The target is a DUF4352 domain-containing protein from Streptomyces.

Target sequence: MDTIHRPRAHRAGRRLAVYLAVASMLTLGSTATAGAVQHVAGRPTLTWGETRTYDDGLQVTVARPTAFTPSATSAGHRSGHQAVAWKITLKNPTGEPFETALVAVYAKYGQAGEQAERVFDTAKAIGSGFEGSVGPGRSATATYVFDIPKAGTDLLDLEVVPHVITHDGAHWTGPLSPRTGRG

The starting design, a 70-residue minibinder: RFTREEKRQMKKEFEAEMERKLKEFDKELDRLKKAGGDDDNASAILYLFEQFKIEFFGKFKNKFRARRRQ

Predicted structure:
């Protein structure tokens, strides 16, 4: 048994071996083009707490983000950055299950819209996000965490695509800290 | 160029394929946890799978959005 155990000396080597094994299992032969998330000009932008209602009745709400402190075993967090957590709620008022396997969530920061990396932290119960389906008439909430340079936390842009095939993305923007003294 | 029924079939097939991949991923994650895996490895696996999802979704998002605008 190549024992996964807690000594720090094995951590980096175990991480590389796991990466290579997972990459070979998950690779699709036609993924040569890494697509940056595209922001479509002219689409309405929401603020934290607001709800987007789609033509099929699906509702998406993004709560105000909060600062998150990653554990020592997190992935995707850089020293000196601020990890930021968003709670996202899907409400499915339709008569059919809403499958969440194809939900996509992207974060950008700053005026240039730099793309943030996701943070995963199973020690703090931060996993994949939405899982399974949202039953008819039901709601589900998932937490997504992204890593943001501290200077970028004044302007955040979270895109939620409820289903990459059937729904356009919607954007929520705002600062991490509540708006104070400026307006 | 796809008809409405062809889009529905593609959606079902794409969802089923992603669900199968997610189940395979969850099974491997559980195996690592049962074999004494730690949170460092679990979080790294999730991070790597996220890179795969970004590439996979980007390809289909662009394809289907272009057709919907016709």
């Amino acid at each position: 048994m190549d024992t996964i155990h807690r000594p720090r000396a094995h951590r980096a080597g175990r991480r590389l071996a796991v990466y290579l094994a997972v990459a070979s299992m998950l690779t699709l032969g036609s993924t040569a083009t890494a697509g940056a998330v595209q922001h479509v000009a002219g689409r309405p932008t929401l603020t934290w707490g607001e709800t987007r209602t789609y033509d099929d009745g699906l509702q998406v709400t993004v709560a105000r983000p909060t600062a998150f402190t990653p554990s020592a075993t997190s992935a995707g967090h850089r020293s000196g950055h601020q990890a930021v957590a968003w709670k996202i709620t899907l409400k499915n008022p339709t008569g059919e299950p809403f499958e969440t396997a194809l939900v996509a969530v992207y974060a950008k920061y700053g005026q240039a819209g730099e793309q943030a990396e996701r943070v995963f932290d199973t020690a703090k119960a931060i996993g994949s996000g939405f899982e399974g389906s949202v039953g008819p008439g039901r709601s589900a909430t998932a937490t997504y965490v992204f890593d943001i340079p501290k200077a970028g936390t004044d302007l955040l842009d979270l895109e939620v695509v409820p289903h990459v095939i059937t729904h356009d993305g919607a954007h929520w923007t705002g600062p991490l800290s509540p708006r104070t003294g400026r307006g | 160029r796809f008809t409405r029924e062809e889009k529905r079939q593609m959606k079902k097939e794409f969802e089923a394929e992603m669900e199968r991949k997610l189940k395979e991923f969850d099974k491997e994650l559980d195996r690592l946890k049962k074999a004494g895996g730690d949170d460092d490895n679990a979080s790294a696996i999730l991070y790597l799978f996220e890179q795969f999802k970004i590439e996979f979704f980007g390809k289909f998002k662009n394809k289907f959005r272009a057709r919907r605008r016709q």

The site offers a patch around target F120, bordered by E117, R118 and T122, a hydrophobic patch formed by L102, V164 and I165, and a helix carrying V18, Y19 and V22. The binder meets it with two helices. Every structure and outcome here is computed from a predicted interface, and none is measured. Each trial mutates the baseline, the best design so far.

## Trial 1: Position 47

Q: Binder Y47 rests against target A75, G76 and F120 and hydrogen-bonds to E117. What does Y to G at position 47 do?

A: The variant is far less likely to bind, by the model, and is dropped. No reliable pose emerges, probably because glycine supplies neither the ring nor the hydroxyl.

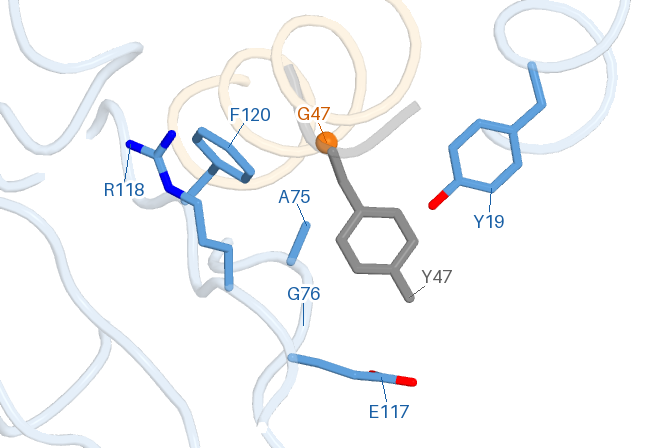
Y to G at position 47, laid onto the earlier pose, with the old side chain gray, the new residue orange and target residues including E117 and F120 blue. Throughout, dashed lines are the polar contacts of just the one model drawn; only those that persist from model to model count as bonds in the text.

## Trial 2: Positions 15 and 48

Q: Binder E15 touches target L102 and hydrogen-bonds to H163, while binder L48 meets target Y19 and V22. What follows from E to F at position 15 with L to Q at position 48?

A: Predicted binding is about the same, and the baseline stays. In a shifted pose, F15 reaches target I165 and Q48 has no steady partner. A new salt bridge from binder K23 to target E99 may help offset lost packing.

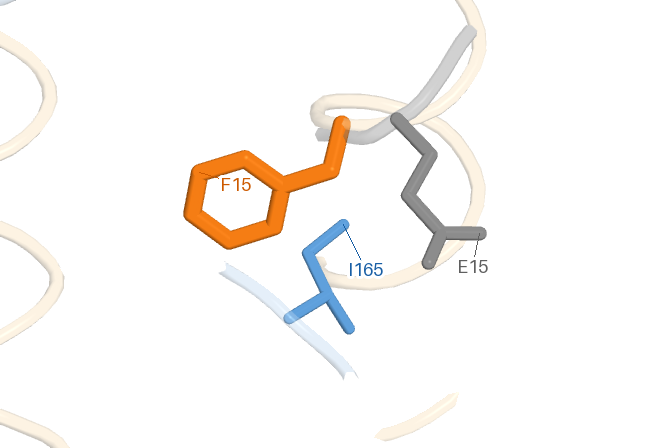
E to F at position 15 beside target I165, with the old binder laid onto the new pose.

## Trial 3: Positions 17 and 55

Q: Binder E17 has no steady contact, and E55 touches target T31. How does E to K at position 17 with E to Y at position 55 fare?

A: The modelled interface deteriorates, so neither is kept. Y55 meets target A32 and T33 and hydrogen-bonds to the A32 backbone, while the pose shifts and the binder's first helix loses some packing. Trial 2 tolerates the same losses, so they do not fully explain this.

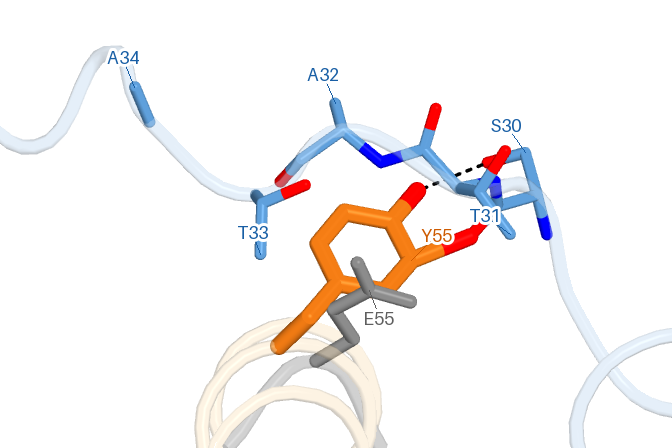
E to Y at position 55 near target T31, A32 and T33.

## Trial 4: Position 59

Q: Binder K59 only grazes target S30 and T31. What comes of K to L at position 59?

A: The predicted stability of the complex hardly changes, and the baseline stands. The pose shifts and leucine finds target L28, a hydrophobic contact that apparently adds little.

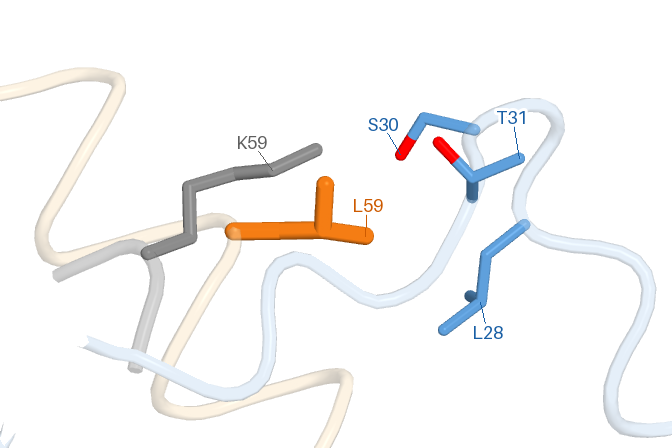
K to L at position 59 near target L28, S30 and T31.

## Trial 5: Position 43

Q: Binder S43 sits against target S74 and F120 and hydrogen-bonds to the backbone and side chain of T122. What about S to Q at position 43?

A: This is expected to be a much weaker binder and is discarded. It cannot be placed with confidence. Glutamine is also polar, but probably too long for the space where serine makes its bonds.

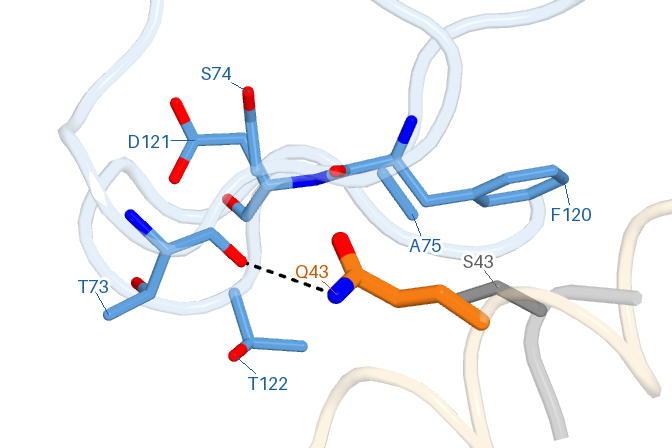
S to Q at position 43 among target S74, F120 and T122.

## Trial 6: Positions 58 and 60

Q: Neither G58 nor F60, on the binder's second helix, steadily touches the target. What happens with G to R at position 58 and F to M at position 60?

A: The pair is predicted to stabilize the complex and enters the baseline. The pose shifts, with M60 brushing target I165 and R58 lacking a steady partner. Replacing glycine may firm up the helix, or flexible methionine may suit the hydrophobic patch, but neither mutation is tested alone.

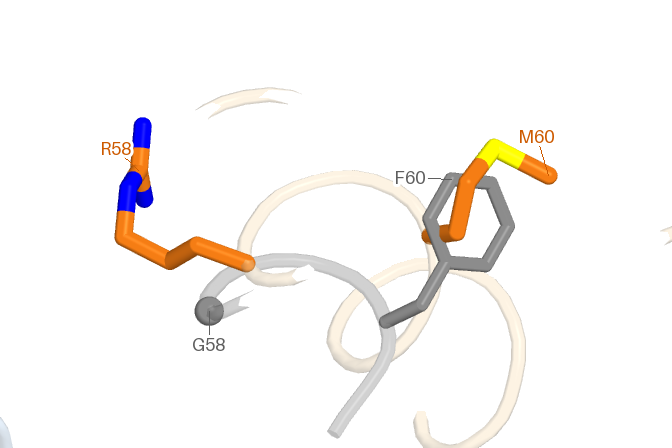
G to R at position 58 and F to M at position 60, with no target residue near enough to draw.

## Trial 7: Positions 50 and 57

Q: Binder E50 touches target F120 and forms a salt bridge with R118, while binder F57 lies on target L102, A104 and V164. What do E to N at position 50 and F to Q at position 57 bring?

A: The design is less likely to bind, by the model, and is set aside. N50 hydrogen-bonds to target R118, and Q57 to the backbone of target A101 and V103. These bonds seem not to repay the combined loss of a charge and a ring.

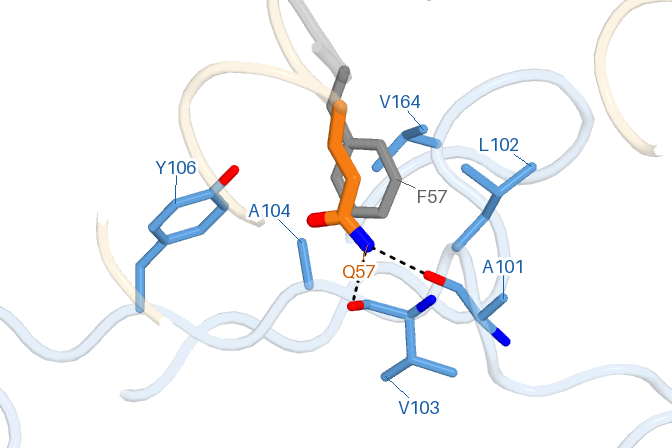
F to Q at position 57 near target A101, V103 and V164.

## Trial 8: Position 48

Q: Binder L48 leans on target Y19 and V22. How does L to E at position 48 turn out?

A: The modelled interface is about as good as before, leaving the baseline unchanged. The pose shifts and E48 holds no steady contact. As with glutamine earlier, the leucine's packing appears dispensable.

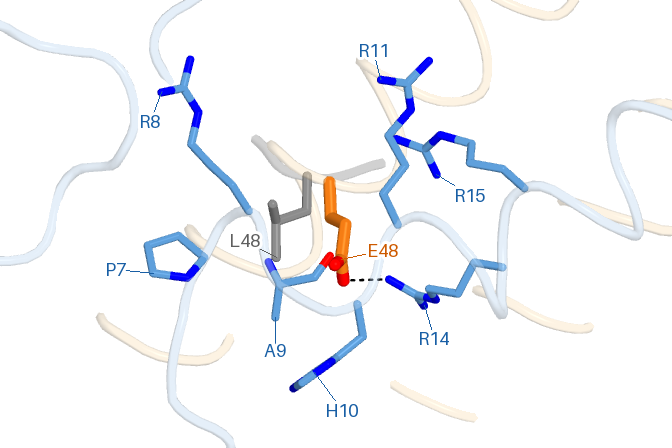
L to E at position 48 near target R11, R14 and R15, with the old binder laid onto the new pose.

## Trial 9: Positions 39 and 46

Q: Binder D39 hydrogen-bonds to target T122 and touches A123, and binder L46 covers target F120 and G127. What results from D to A at position 39 with L to S at position 46?

A: Expected binding is roughly level, and neither is adopted. A39 touches target A75 and S46 still meets target F120. The pose is different, which may compensate for the lost bonds.

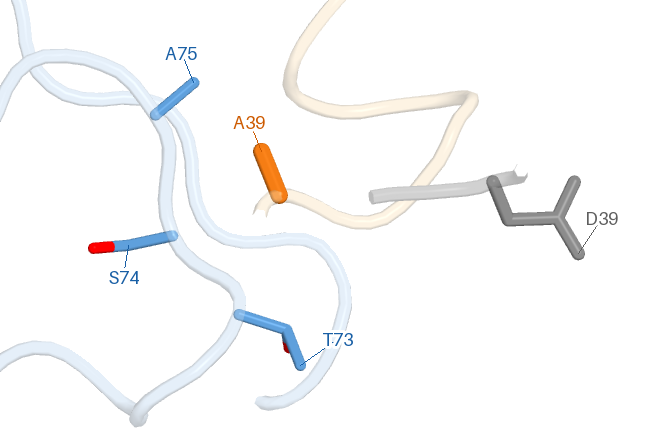
D to A at position 39 near target T73, S74 and A75, with the old binder laid onto the new pose.

## Trial 10: Position 57

Q: Binder F57 spans target L102, A104 and V164. What does F to A at position 57 do?

A: It is predicted to destabilize the complex greatly, so F57 stays. Alanine reaches only target V164, probably leaving much of the hydrophobic patch uncovered.

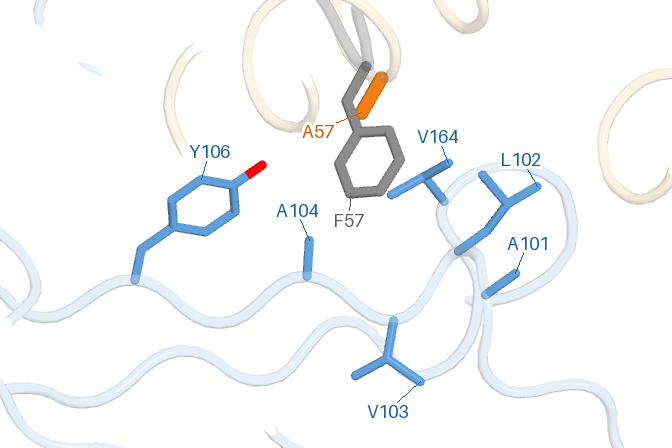
F to A at position 57 facing target L102, A104 and V164.

## Trial 11: Positions 25 and 47

Q: Binder F25 skims target M25 and L26, and binder Y47 contacts target A75, G76, E117 and F120. What follows from F to Y at position 25 with Y to R at position 47?

A: A weaker binder is expected, and the baseline holds. In a different pose, Y25 has no steady contact, while R47 keeps the same neighbours and forms a salt bridge with target E117. Arginine may replace the ring imperfectly, or position 25 may disfavor a hydroxyl.

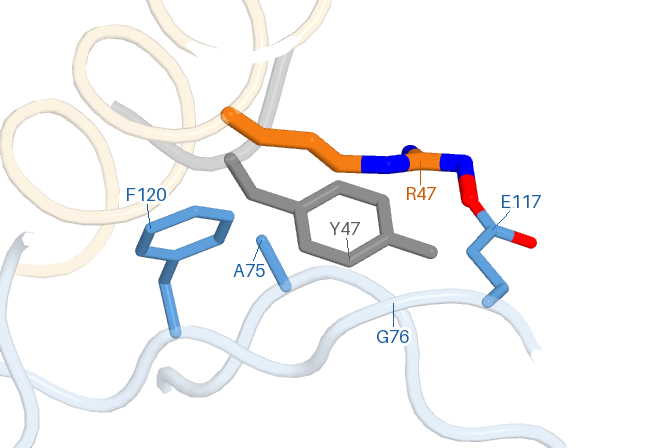
Y to R at position 47 near target E117 and F120, with the old binder laid onto the new pose.

## Trial 12: Positions 11 and 50

Q: Binder K11 touches target H163 and T166, and binder E50 pairs with target R118. What about K to R at position 11 with E to R at position 50?

A: The modelled interface deteriorates sharply, and both are dropped. The pose shifts and binder R11 meets target I165. R50 hydrogen-bonds to the backbone of target V105 but lies close to R118, so repulsion is a plausible cause.

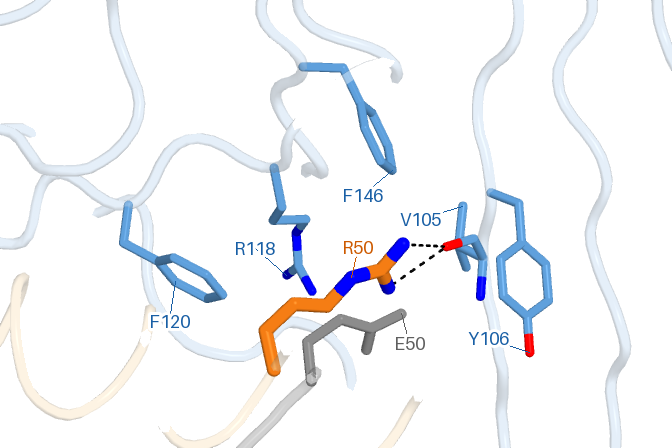
E to R at position 50 near target V105, R118 and F120, with the old binder laid onto the new pose.

## Trial 13: Position 50

Q: Binder E50 lies against both R118 and F120 of the target. How does E to I at position 50 fare?

A: By the model, the variant is far less likely to bind, so E50 remains. No dependable pose is found. Isoleucine can form neither a salt bridge nor a side-chain hydrogen bond, suggesting that target R118 needs a polar partner, preferably acidic.

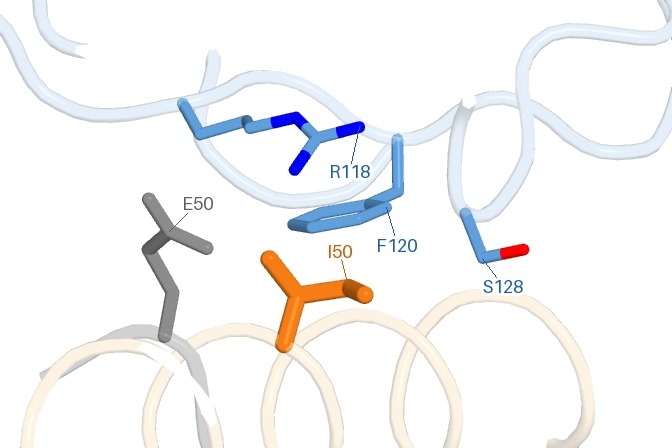
E to I at position 50 near target R118, F120 and S128.

## Trial 14: Position 25

Q: F25, on the binder's first helix, lightly touches target M25 and L26. What comes of F to I at position 25?

A: The design is expected to be a stronger binder and becomes the baseline. I25 merely grazes target V22, so its contacts do not explain the gain. A smaller hydrophobic side chain may let neighbouring helices settle together.

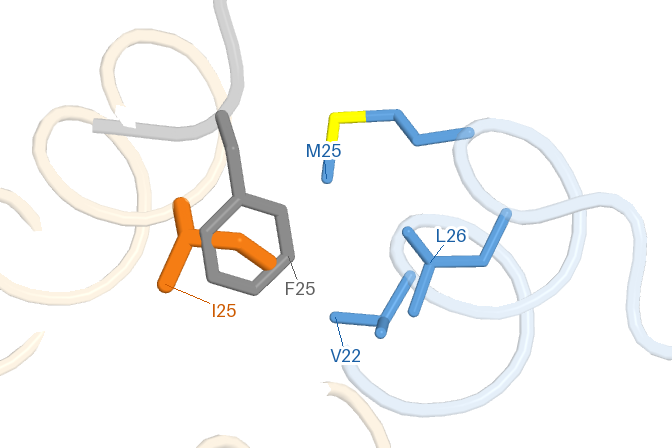
F to I at position 25 near target V22, M25 and L26.

## Trial 15: Positions 15 and 45

Q: Binder E15 touches target L102 and hydrogen-bonds to H163, while binder I45 sits on target V18 and V22. What happens with E to Q at position 15 and I to W at position 45?

A: The pair is predicted to destabilize the complex severely and is not kept. W45 meets target R15 and Y19 in a shifted pose, Q15 has no steady contact, and binder F14 and M18 lose hydrophobic packing. Tryptophan's bulk may displace the binder, though its effect is not isolated.

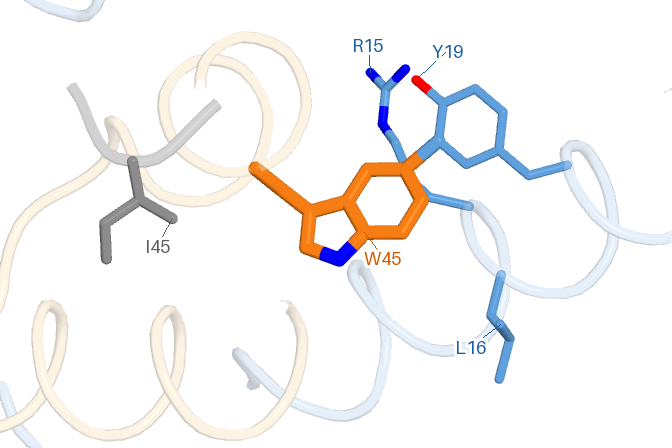
I to W at position 45 near target R15, L16 and Y19, with the old binder laid onto the new pose.

## What the predictions favor

The best design carries F to I at position 25, G to R at position 58 and F to M at position 60, and is expected to be a much stronger binder than the start.

Final sequence: RFTREEKRQMKKEFEAEMERKLKEIDKELDRLKKAGGDDDNASAILYLFEQFKIEFFRKMKNKFRARRRQ

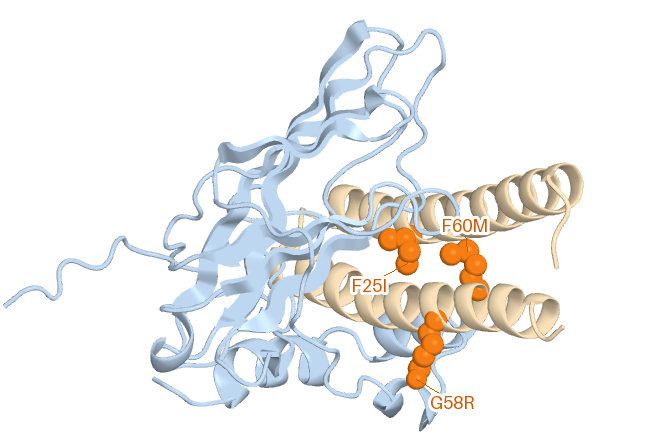
The final complex, with the target pale blue, the binder pale orange and the mutated side chains as orange spheres.

The predictions favor a binder anchored by its second helix: a small hydrogen-bonding serine at 43 for target T122, tyrosine at 47 for target F120 and E117, an acid at 50 for target R118, and a large hydrophobic ring at 57 for target L102 and V164. They also favor isoleucine at binder position 25, and arginine at 58 together with methionine at 60. Binder positions 48 and 59 appear tolerant.

The changes to avoid in the binder are stripping the ring from 47 or 57, lengthening 43, and removing or reversing the charge at 50. Bulk at 45 is also suspect, though it is tested only in a pair.